Designing a minibinder against a Tepidimonas PepSY-type protein

The binder covered a surface of helices and neighbouring strands on the peptidase propeptide and YPEB domain protein from Tepidimonas, where nonpolar side chains lay among charged ones.

The target sequence, possibly one domain of the protein: MALALTIAWPLAQADRALDHRRAREAVLAGEIRPLAEILQRVQPLLDGEIIATELEREHGRWVYEFKVLRSDGRVVEWSVDAREGNVLKTEVKRGKR

The starting binder, 63 residues long: MKSLIEELKELIEKGDVASYREMQRILLKIVKEEPGESDEVFDLLFKLQDFYKENVDKWEEQQ

Co-folded model of the target and the binder:
Amino acid sequence: MALALTIAWPLAQADRALDHRRAREAVLAGEIRPLAEILQRVQPLLDGEIIATELEREHGRWVYEFKVLRSDGRVVEWSVDAREGNVLKTEVKRGKR
Amino acid sequence: MKSLIEELKELIEKGDVASYREMQRILLKIVKEEPGESDEVFDLLFKLQDFYKENVDKWEEQQ
């Protein structure tokens, strides 16, 4: 399988700009709930400090991703559907010794 | 007197990776304490997301 390593640096930056525009349009269309509303729903479930917040399009849907630093030093990523606010998955990203 | 939005913009512009945790805390405070998210708040969300991916996430992966 040929690897598409020839994808140029400018295309990666254009992808991020396109994602920002798509996300803004999705908010205006009512397809994404505001972050405040999502936090209100999920923050009681999170066990730790939110150290990163991302809004990305994955598999045809918008997803808020929160990296949560737990008291034991592990970082757990929570993926939350941006339209409905339901938790899609959790994943341990990093352990701390 | 500076608003939280102005403070966050200044921290992002300085670009100090060591300040990232403070940037994130300010963003969440803006979101929780100022009802209604404006286009400006969404722009800051994406700017901080880009900063994280370019500077913090990559650096942590190399450690």
């Amino acid at each position: 399988m040929a690897l598409a390593l020839t994808i140029a640096w400018p295309l990666a930056q254009a992808d991020r700009a396109l994602d920002h525009r798509r996300a803004r349009e999705a908010v205006l269309a009512g397809e994404i709930r505001p972050l405040a509303e999502i936090l209100q729903r999920v923050q009681p479930l999170l066990d730790g400090e939110i150290i990163a917040t991302e809004l990305e399009r994955e598999h045809g849907r918008w997803v808020y991703e929160f990296k949560v630093l737990r008291s034991d030093g592990r970082v757990v990523e929570w993926s939350v559907d941006a339209r409905e606010g339901n938790v899609l998955k959790t994943e341990v990203k990093r352990g701390k010794r | 007197m500076k608003s939280l939005i102005e403070e966050l913009k200044e921290l992002i512009e300085k670009g100090d990776v060591a300040s990232y945790r403070e940037m994130q805390r300010i963003l969440l405070k803006i979101v929780k304490e100022e009802p209604g998210e404006s286009d400006e708040v969404f722009d800051l969300l994406f700017k901080l997301q880009d900063f994280y991916k370019e500077n913090v996430d990559k650096w942590e992966e190399q450690q």

All structures and effects on binding were computed rather than measured, and could be mistaken.

1. The first variant changed binder Tyr20 to Asn in helix 2 and Gly36 to Pro in the following loop. Tyr20 had hydrogen-bonded to the backbone of target Ile51; Gly36 had no stable contact. Given both substitutions, the binder was predicted to bind better, and both were carried forward. Asn20 kept the bond, and Pro36 rested against target Pro34. Proline may also have stiffened the loop, but neither substitution was tested alone.

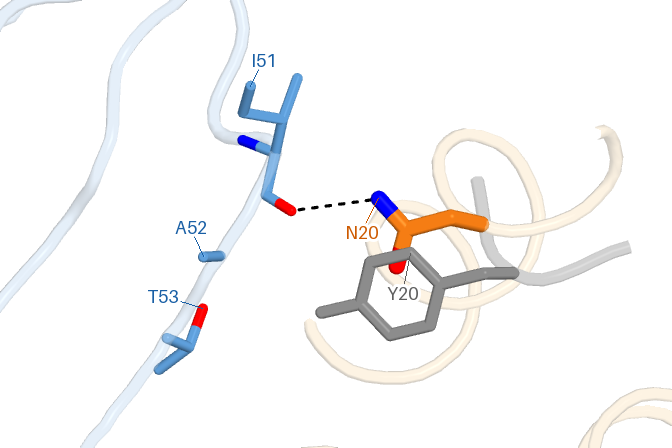
Tyr20 to Asn beside target Ile51, Ala52 and Thr53, with the old side chain gray, the new orange and the target blue. The close-ups each come from a single predicted structure, whose polar contacts are dashed; a bond that most other predictions lack is treated as absent in the text.

2. In binder helix 3, Gln49 to Lys came with Asp57 to Trp. Gln49 had touched target Glu54 and bonded to the Leu55 backbone; Asp57 had no steady partner. This form performed worse in prediction than the best design so far. Lys49 formed a salt bridge with target Glu56, perhaps a poor trade for the lost backbone bond, while Trp57 found no partner.

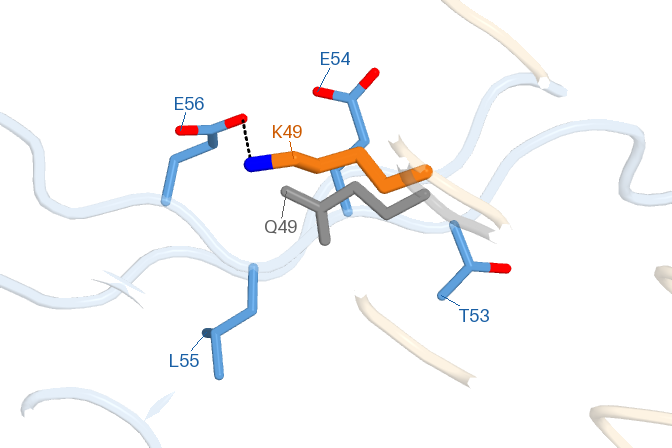
Gln49 to Lys beside target Glu54, Leu55 and Glu56.

3. Binder Asn20 to His replaced the residue bonded to the backbone of target Ile51. In short, binding was likely unchanged. Histidine only grazed Ile51, suggesting that this bond was dispensable. Asn20 stayed.

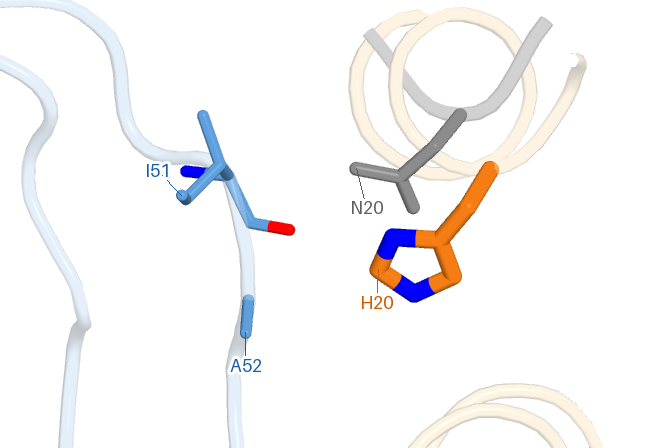
Asn20 to His beside target Ile51 and Ala52.

4. Binder Arg21 to Lys in helix 2 accompanied Tyr52 to Glu in helix 3. Arg21 had contacted target Glu49 and Ile51, and Tyr52 target Ala52 and Lys67. The variant was predicted to lower affinity. Lys21 preserved its contacts, whereas Glu52 lost Lys67 and sat near target Glu54, so repulsion between the acids was a plausible cause.

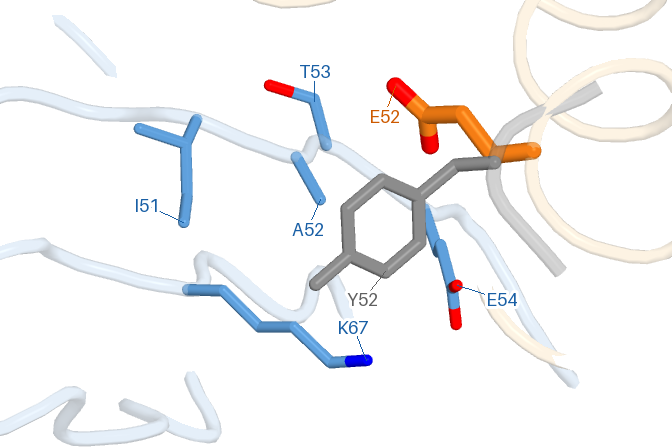
Tyr52 to Glu beside target Ala52, Glu54 and Lys67.

5. Binder Lys32 to His in helix 2 was paired with Gln49 to Arg. The old residues had hydrogen-bonded to target Gln43 and the Leu55 backbone, respectively. The pair seemed to hurt modelled binding. Arg49 reached target Glu56, but both hydrogen bonds vanished, and either loss could have mattered.

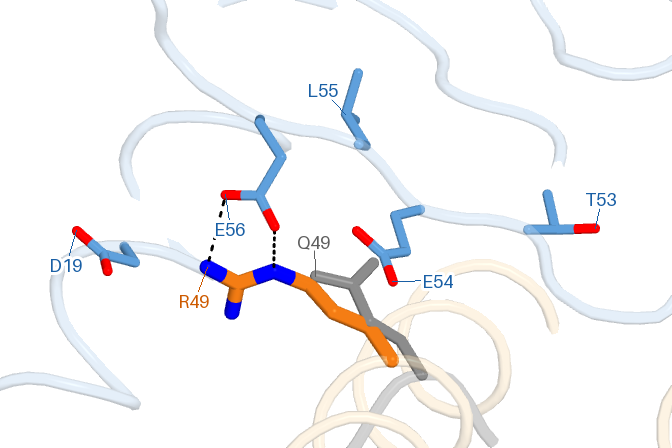
Gln49 to Arg beside target Glu54, Leu55 and Glu56.

6. Binder Glu37 to Asp altered a loop residue touching target Leu28, and Lys53 to Arg a helix 3 residue paired with target Glu56. With these, the binder was expected to bind no differently, and neither was kept. Both charges and contacts survived; an extra salt bridge from Arg53 to target Glu54 apparently added little.

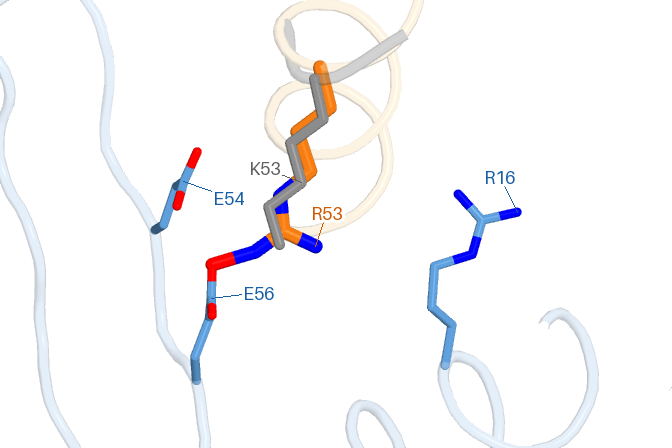
Lys53 to Arg beside target Arg16, Glu54 and Glu56.

7. Binder helix 2 received Gln24 to Asn and Arg25 to Leu. Gln24 had lain against target Ile51 and Ala52 and bonded to Thr53, while Arg25 paired with target Glu49. Predicted binding fell below that of the best design so far. Asn24 kept those contacts and added a bond to the target's Ile50 backbone, but Leu25 had no lasting contact. The missing salt bridge may have been responsible.

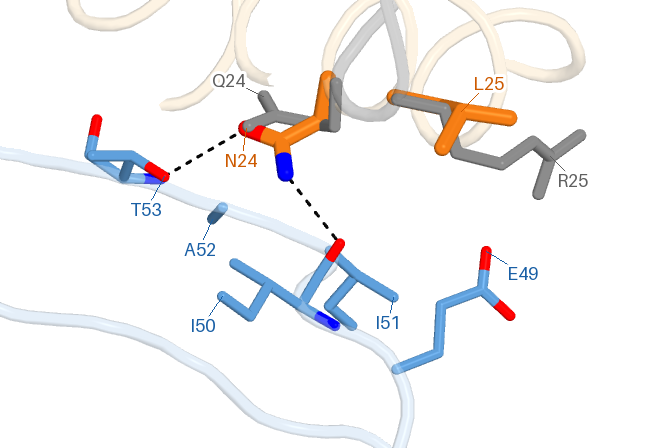
Gln24 to Asn and Arg25 to Leu beside target Glu49 through Thr53.

8. Binder Tyr52 to Gln removed the ring lying against target Ala52 and Lys67. The prediction was better binding, and the substitution was kept. Gln52 still touched Ala52 and now hydrogen-bonded to the backbone of target Ile51 and Thr53. An amide can both donate and accept hydrogen bonds, which probably suited this exposed strand.

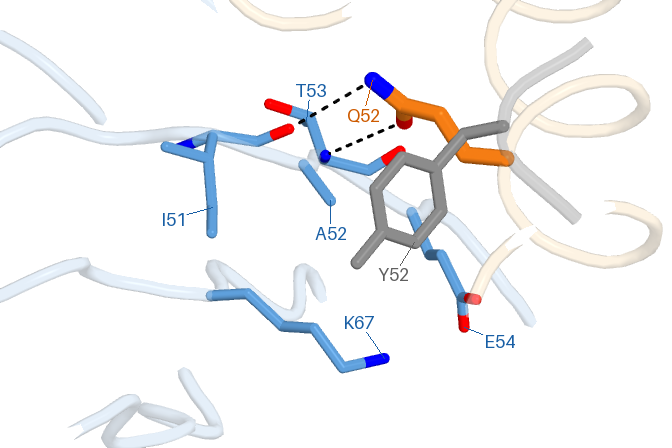
Tyr52 to Gln beside target Ile51, Ala52, Thr53 and Lys67.

9. Binder Phe46 to Met, in helix 3, replaced a ring contacting target His20, Ala23 and Leu55. The variant was predicted to preserve affinity and was not adopted. Met46 touched only His20, but binder Phe42 picked up Ala23 and Leu55, possibly compensating.

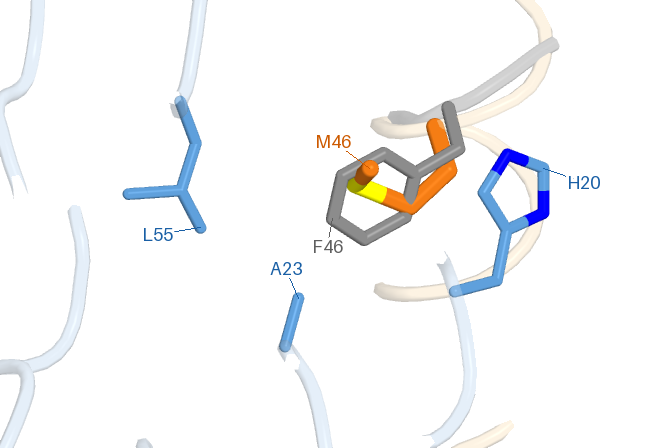
Phe46 to Met beside target His20, Ala23 and Leu55.

10. Binder Gln24 to Met came with Val56 to Ile in helix 3. Gln24 had contacted target Ile50 through Thr53; Val56 had no steady partner. The pair seemed to help computed binding and was carried forward. Met24 lay along the same four residues without a hydrogen bond, and Ile56 reached target Ile51, Ala52 and Lys67. Binder Trp59 and Glu60 also gained contacts with target Leu69 and Lys67, respectively. Broader nonpolar packing probably helped, though the credit could not be divided.

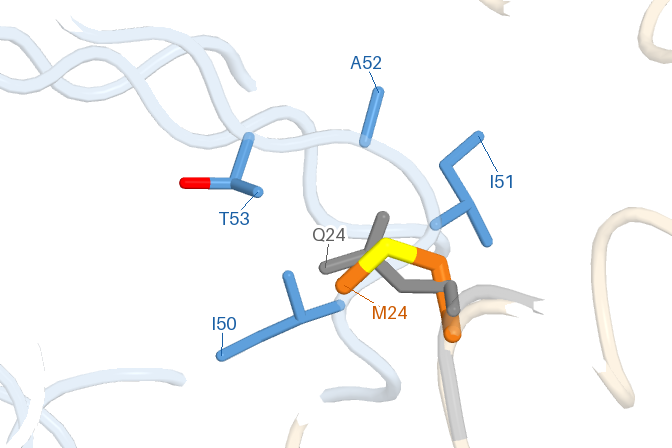
Gln24 to Met beside target Ile50 through Thr53.

11. Binder Gln52 to Phe replaced the amide bonded to the backbone of target Ile51 and Thr53. Given this substitution, the binder was predicted to bind worse. Phe52 still touched target Ala52, but its ring could make neither bond, the likely reason.

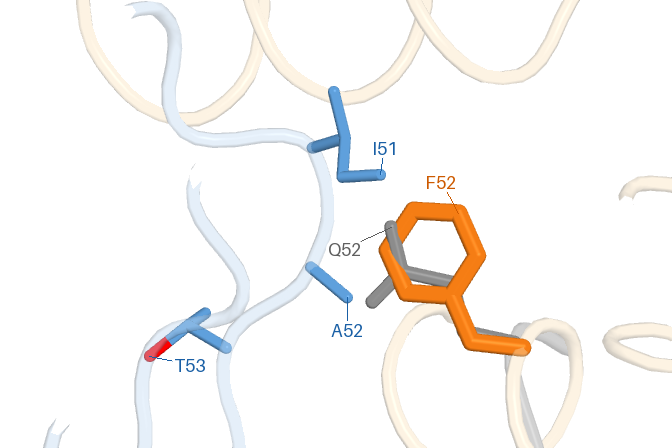
Gln52 to Phe beside target Ile51, Ala52 and Thr53.

12. Late in binder helix 3 came Ile56 to Val and Glu60 to Gly. Ile56 had touched target Ile51, Ala52 and Lys67; Glu60 had touched target Ile51 and Val75 and paired with Lys67. In prediction, this form performed far worse than the best design so far. Both smaller residues merely brushed the target, and binder Trp59 lost target Leu69. Lost packing, the broken salt bridge and glycine's tendency to loosen helices could all have contributed.

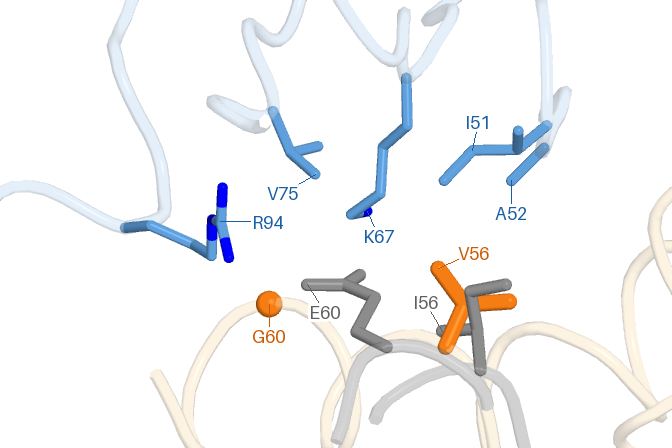
Ile56 to Val and Glu60 to Gly beside target Ile51, Ala52, Lys67, Val75 and Arg94.

13. Binder Val31 to Ile in helix 2 accompanied Gln52 to Asn. Val31 had skimmed target Leu35, Ala36 and Leu39, while Gln52 bonded to the target strand's backbone. In short, binding was likely much worse. Ile31 settled against Leu35 and Ala36, but Asn52 lost both backbone bonds. Being one carbon shorter, it probably could not reach, although harm from Ile31 was not excluded.

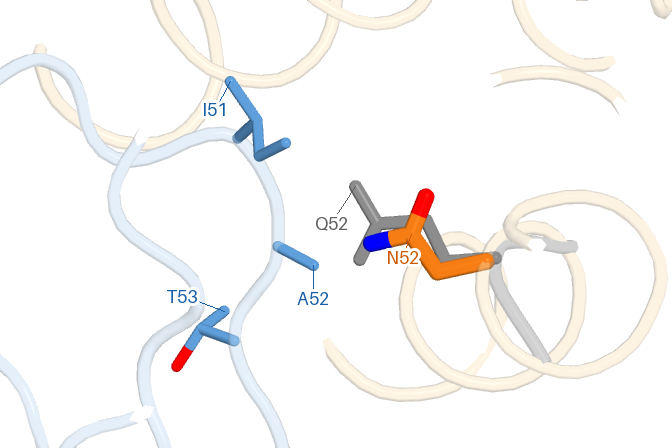
Gln52 to Asn beside target Ile51, Ala52 and Thr53.

14. Binder Leu27 to Val shortened a helix 2 residue in faint contact with target Thr53. The variant was computed to preserve affinity and was not kept. Val27 lost the contact, which had presumably contributed little.

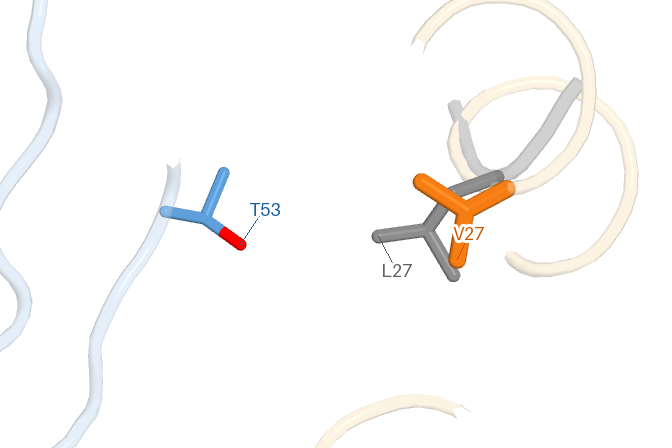
Leu27 to Val beside target Thr53.

15. Binder Glu60 to Ile replaced the acid that paired with target Lys67 and lay against Ile51 and Val75. This seemed to help predicted binding and was retained. Ile60 packed against target Ile51, Val75 and Arg94, and its backbone hydrogen-bonded to Arg94. A nonpolar side chain apparently suited this patch well enough to outweigh the lost salt bridge.

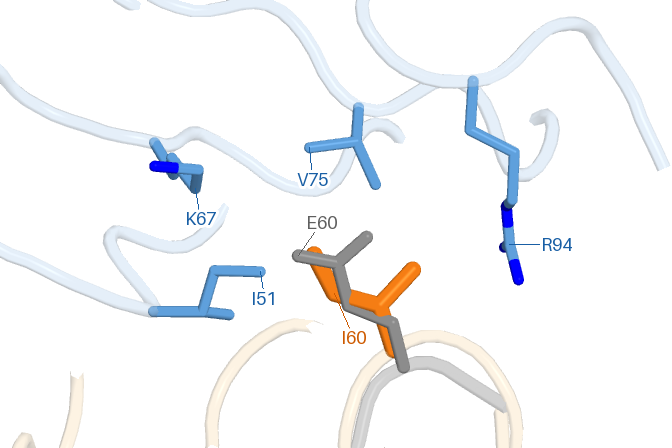
Glu60 to Ile beside target Ile51, Lys67, Val75 and Arg94.

16. Binder Asn20 to Gly came with Met24 to Ile. Asn20 had bonded to the target's Ile51 backbone, and Met24 had spanned target Ile50 through Thr53. With both, the binder was expected to bind worse. Gly20 made no stable contact, and Ile24 missed Thr53. Since histidine at 20 had shed the same bond harmlessly, poorer packing or a more flexible helix seemed likelier causes.

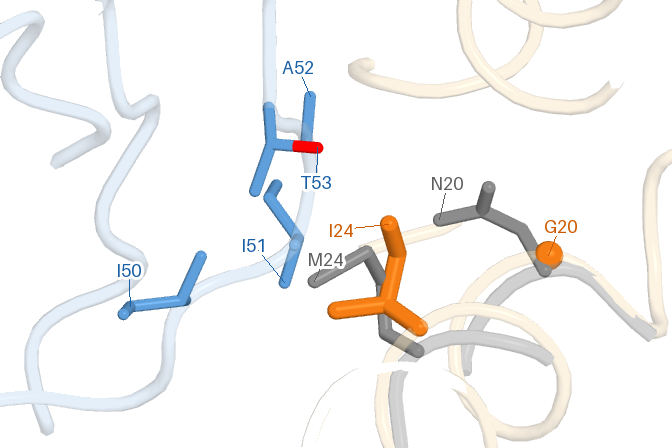
Met24 to Ile and Asn20 to Gly beside target Ile50 through Thr53.

17. Binder helix 3 received Phe42 to Leu and Leu45 to Val. Phe42 had rested on target Arg24, Val27 and Leu28, while Leu45 grazed target Leu35. Predicted binding was on a par with the best design so far, which stayed unchanged. The smaller residues kept those contacts, suggesting that the ring was not essential.

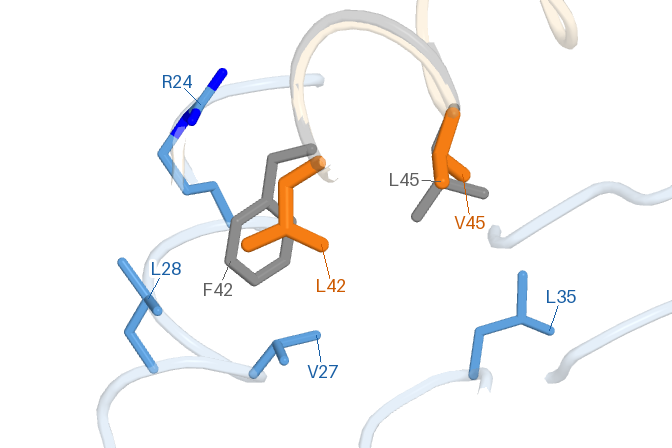
Phe42 to Leu and Leu45 to Val beside target Arg24, Val27, Leu28 and Leu35.

The best design overall was variant 15, carrying Tyr20 to Asn, Gln24 to Met, Gly36 to Pro, Tyr52 to Gln, Val56 to Ile and Glu60 to Ile. It was predicted to bind far better than the starting binder, with a confidently modelled interface.

Its sequence: MKSLIEELKELIEKGDVASNREMMRILLKIVKEEPPESDEVFDLLFKLQDFQKENIDKWIEQQ

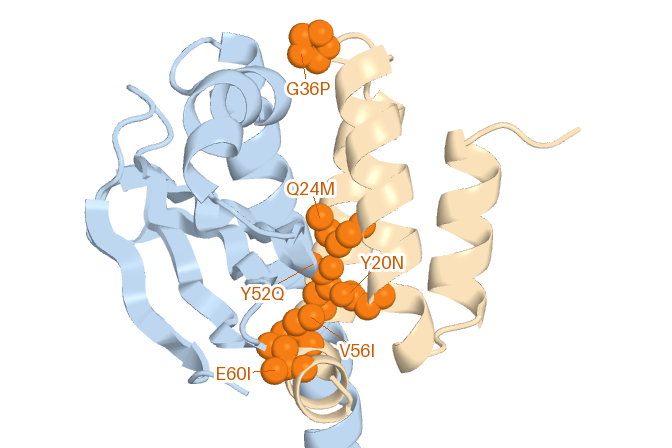
The final complex, with the target pale blue, the binder pale orange and side chains that differ from the start as orange spheres.

The predictions favored a binder that met the target strand from Ile50 to Leu55 with both hydrogen bonds and nonpolar packing. Glutamine at binder position 52 was the clearest polar preference, and Gln49 supplied another backbone bond. Binder Met24 and Ile56, favored as a pair, covered target Ile51 and Ala52, and Ile60 extended that cover to target Val75 and Arg94. Asn20 and Pro36 were likewise favored together. Against the target's helices, binder positions 42 and 46 each tolerated another nonpolar side chain.

The predictions argued against aromatic residues at binder position 52. On the less certain evidence of paired substitutions, they also disfavored a shorter or acidic residue there, a positive charge at 49, smaller residues at 56 and 60, and Asn or Ile at 24. New salt bridges were no assurance of better predicted binding; the favored side chains reached the target's backbone or covered its nonpolar patch.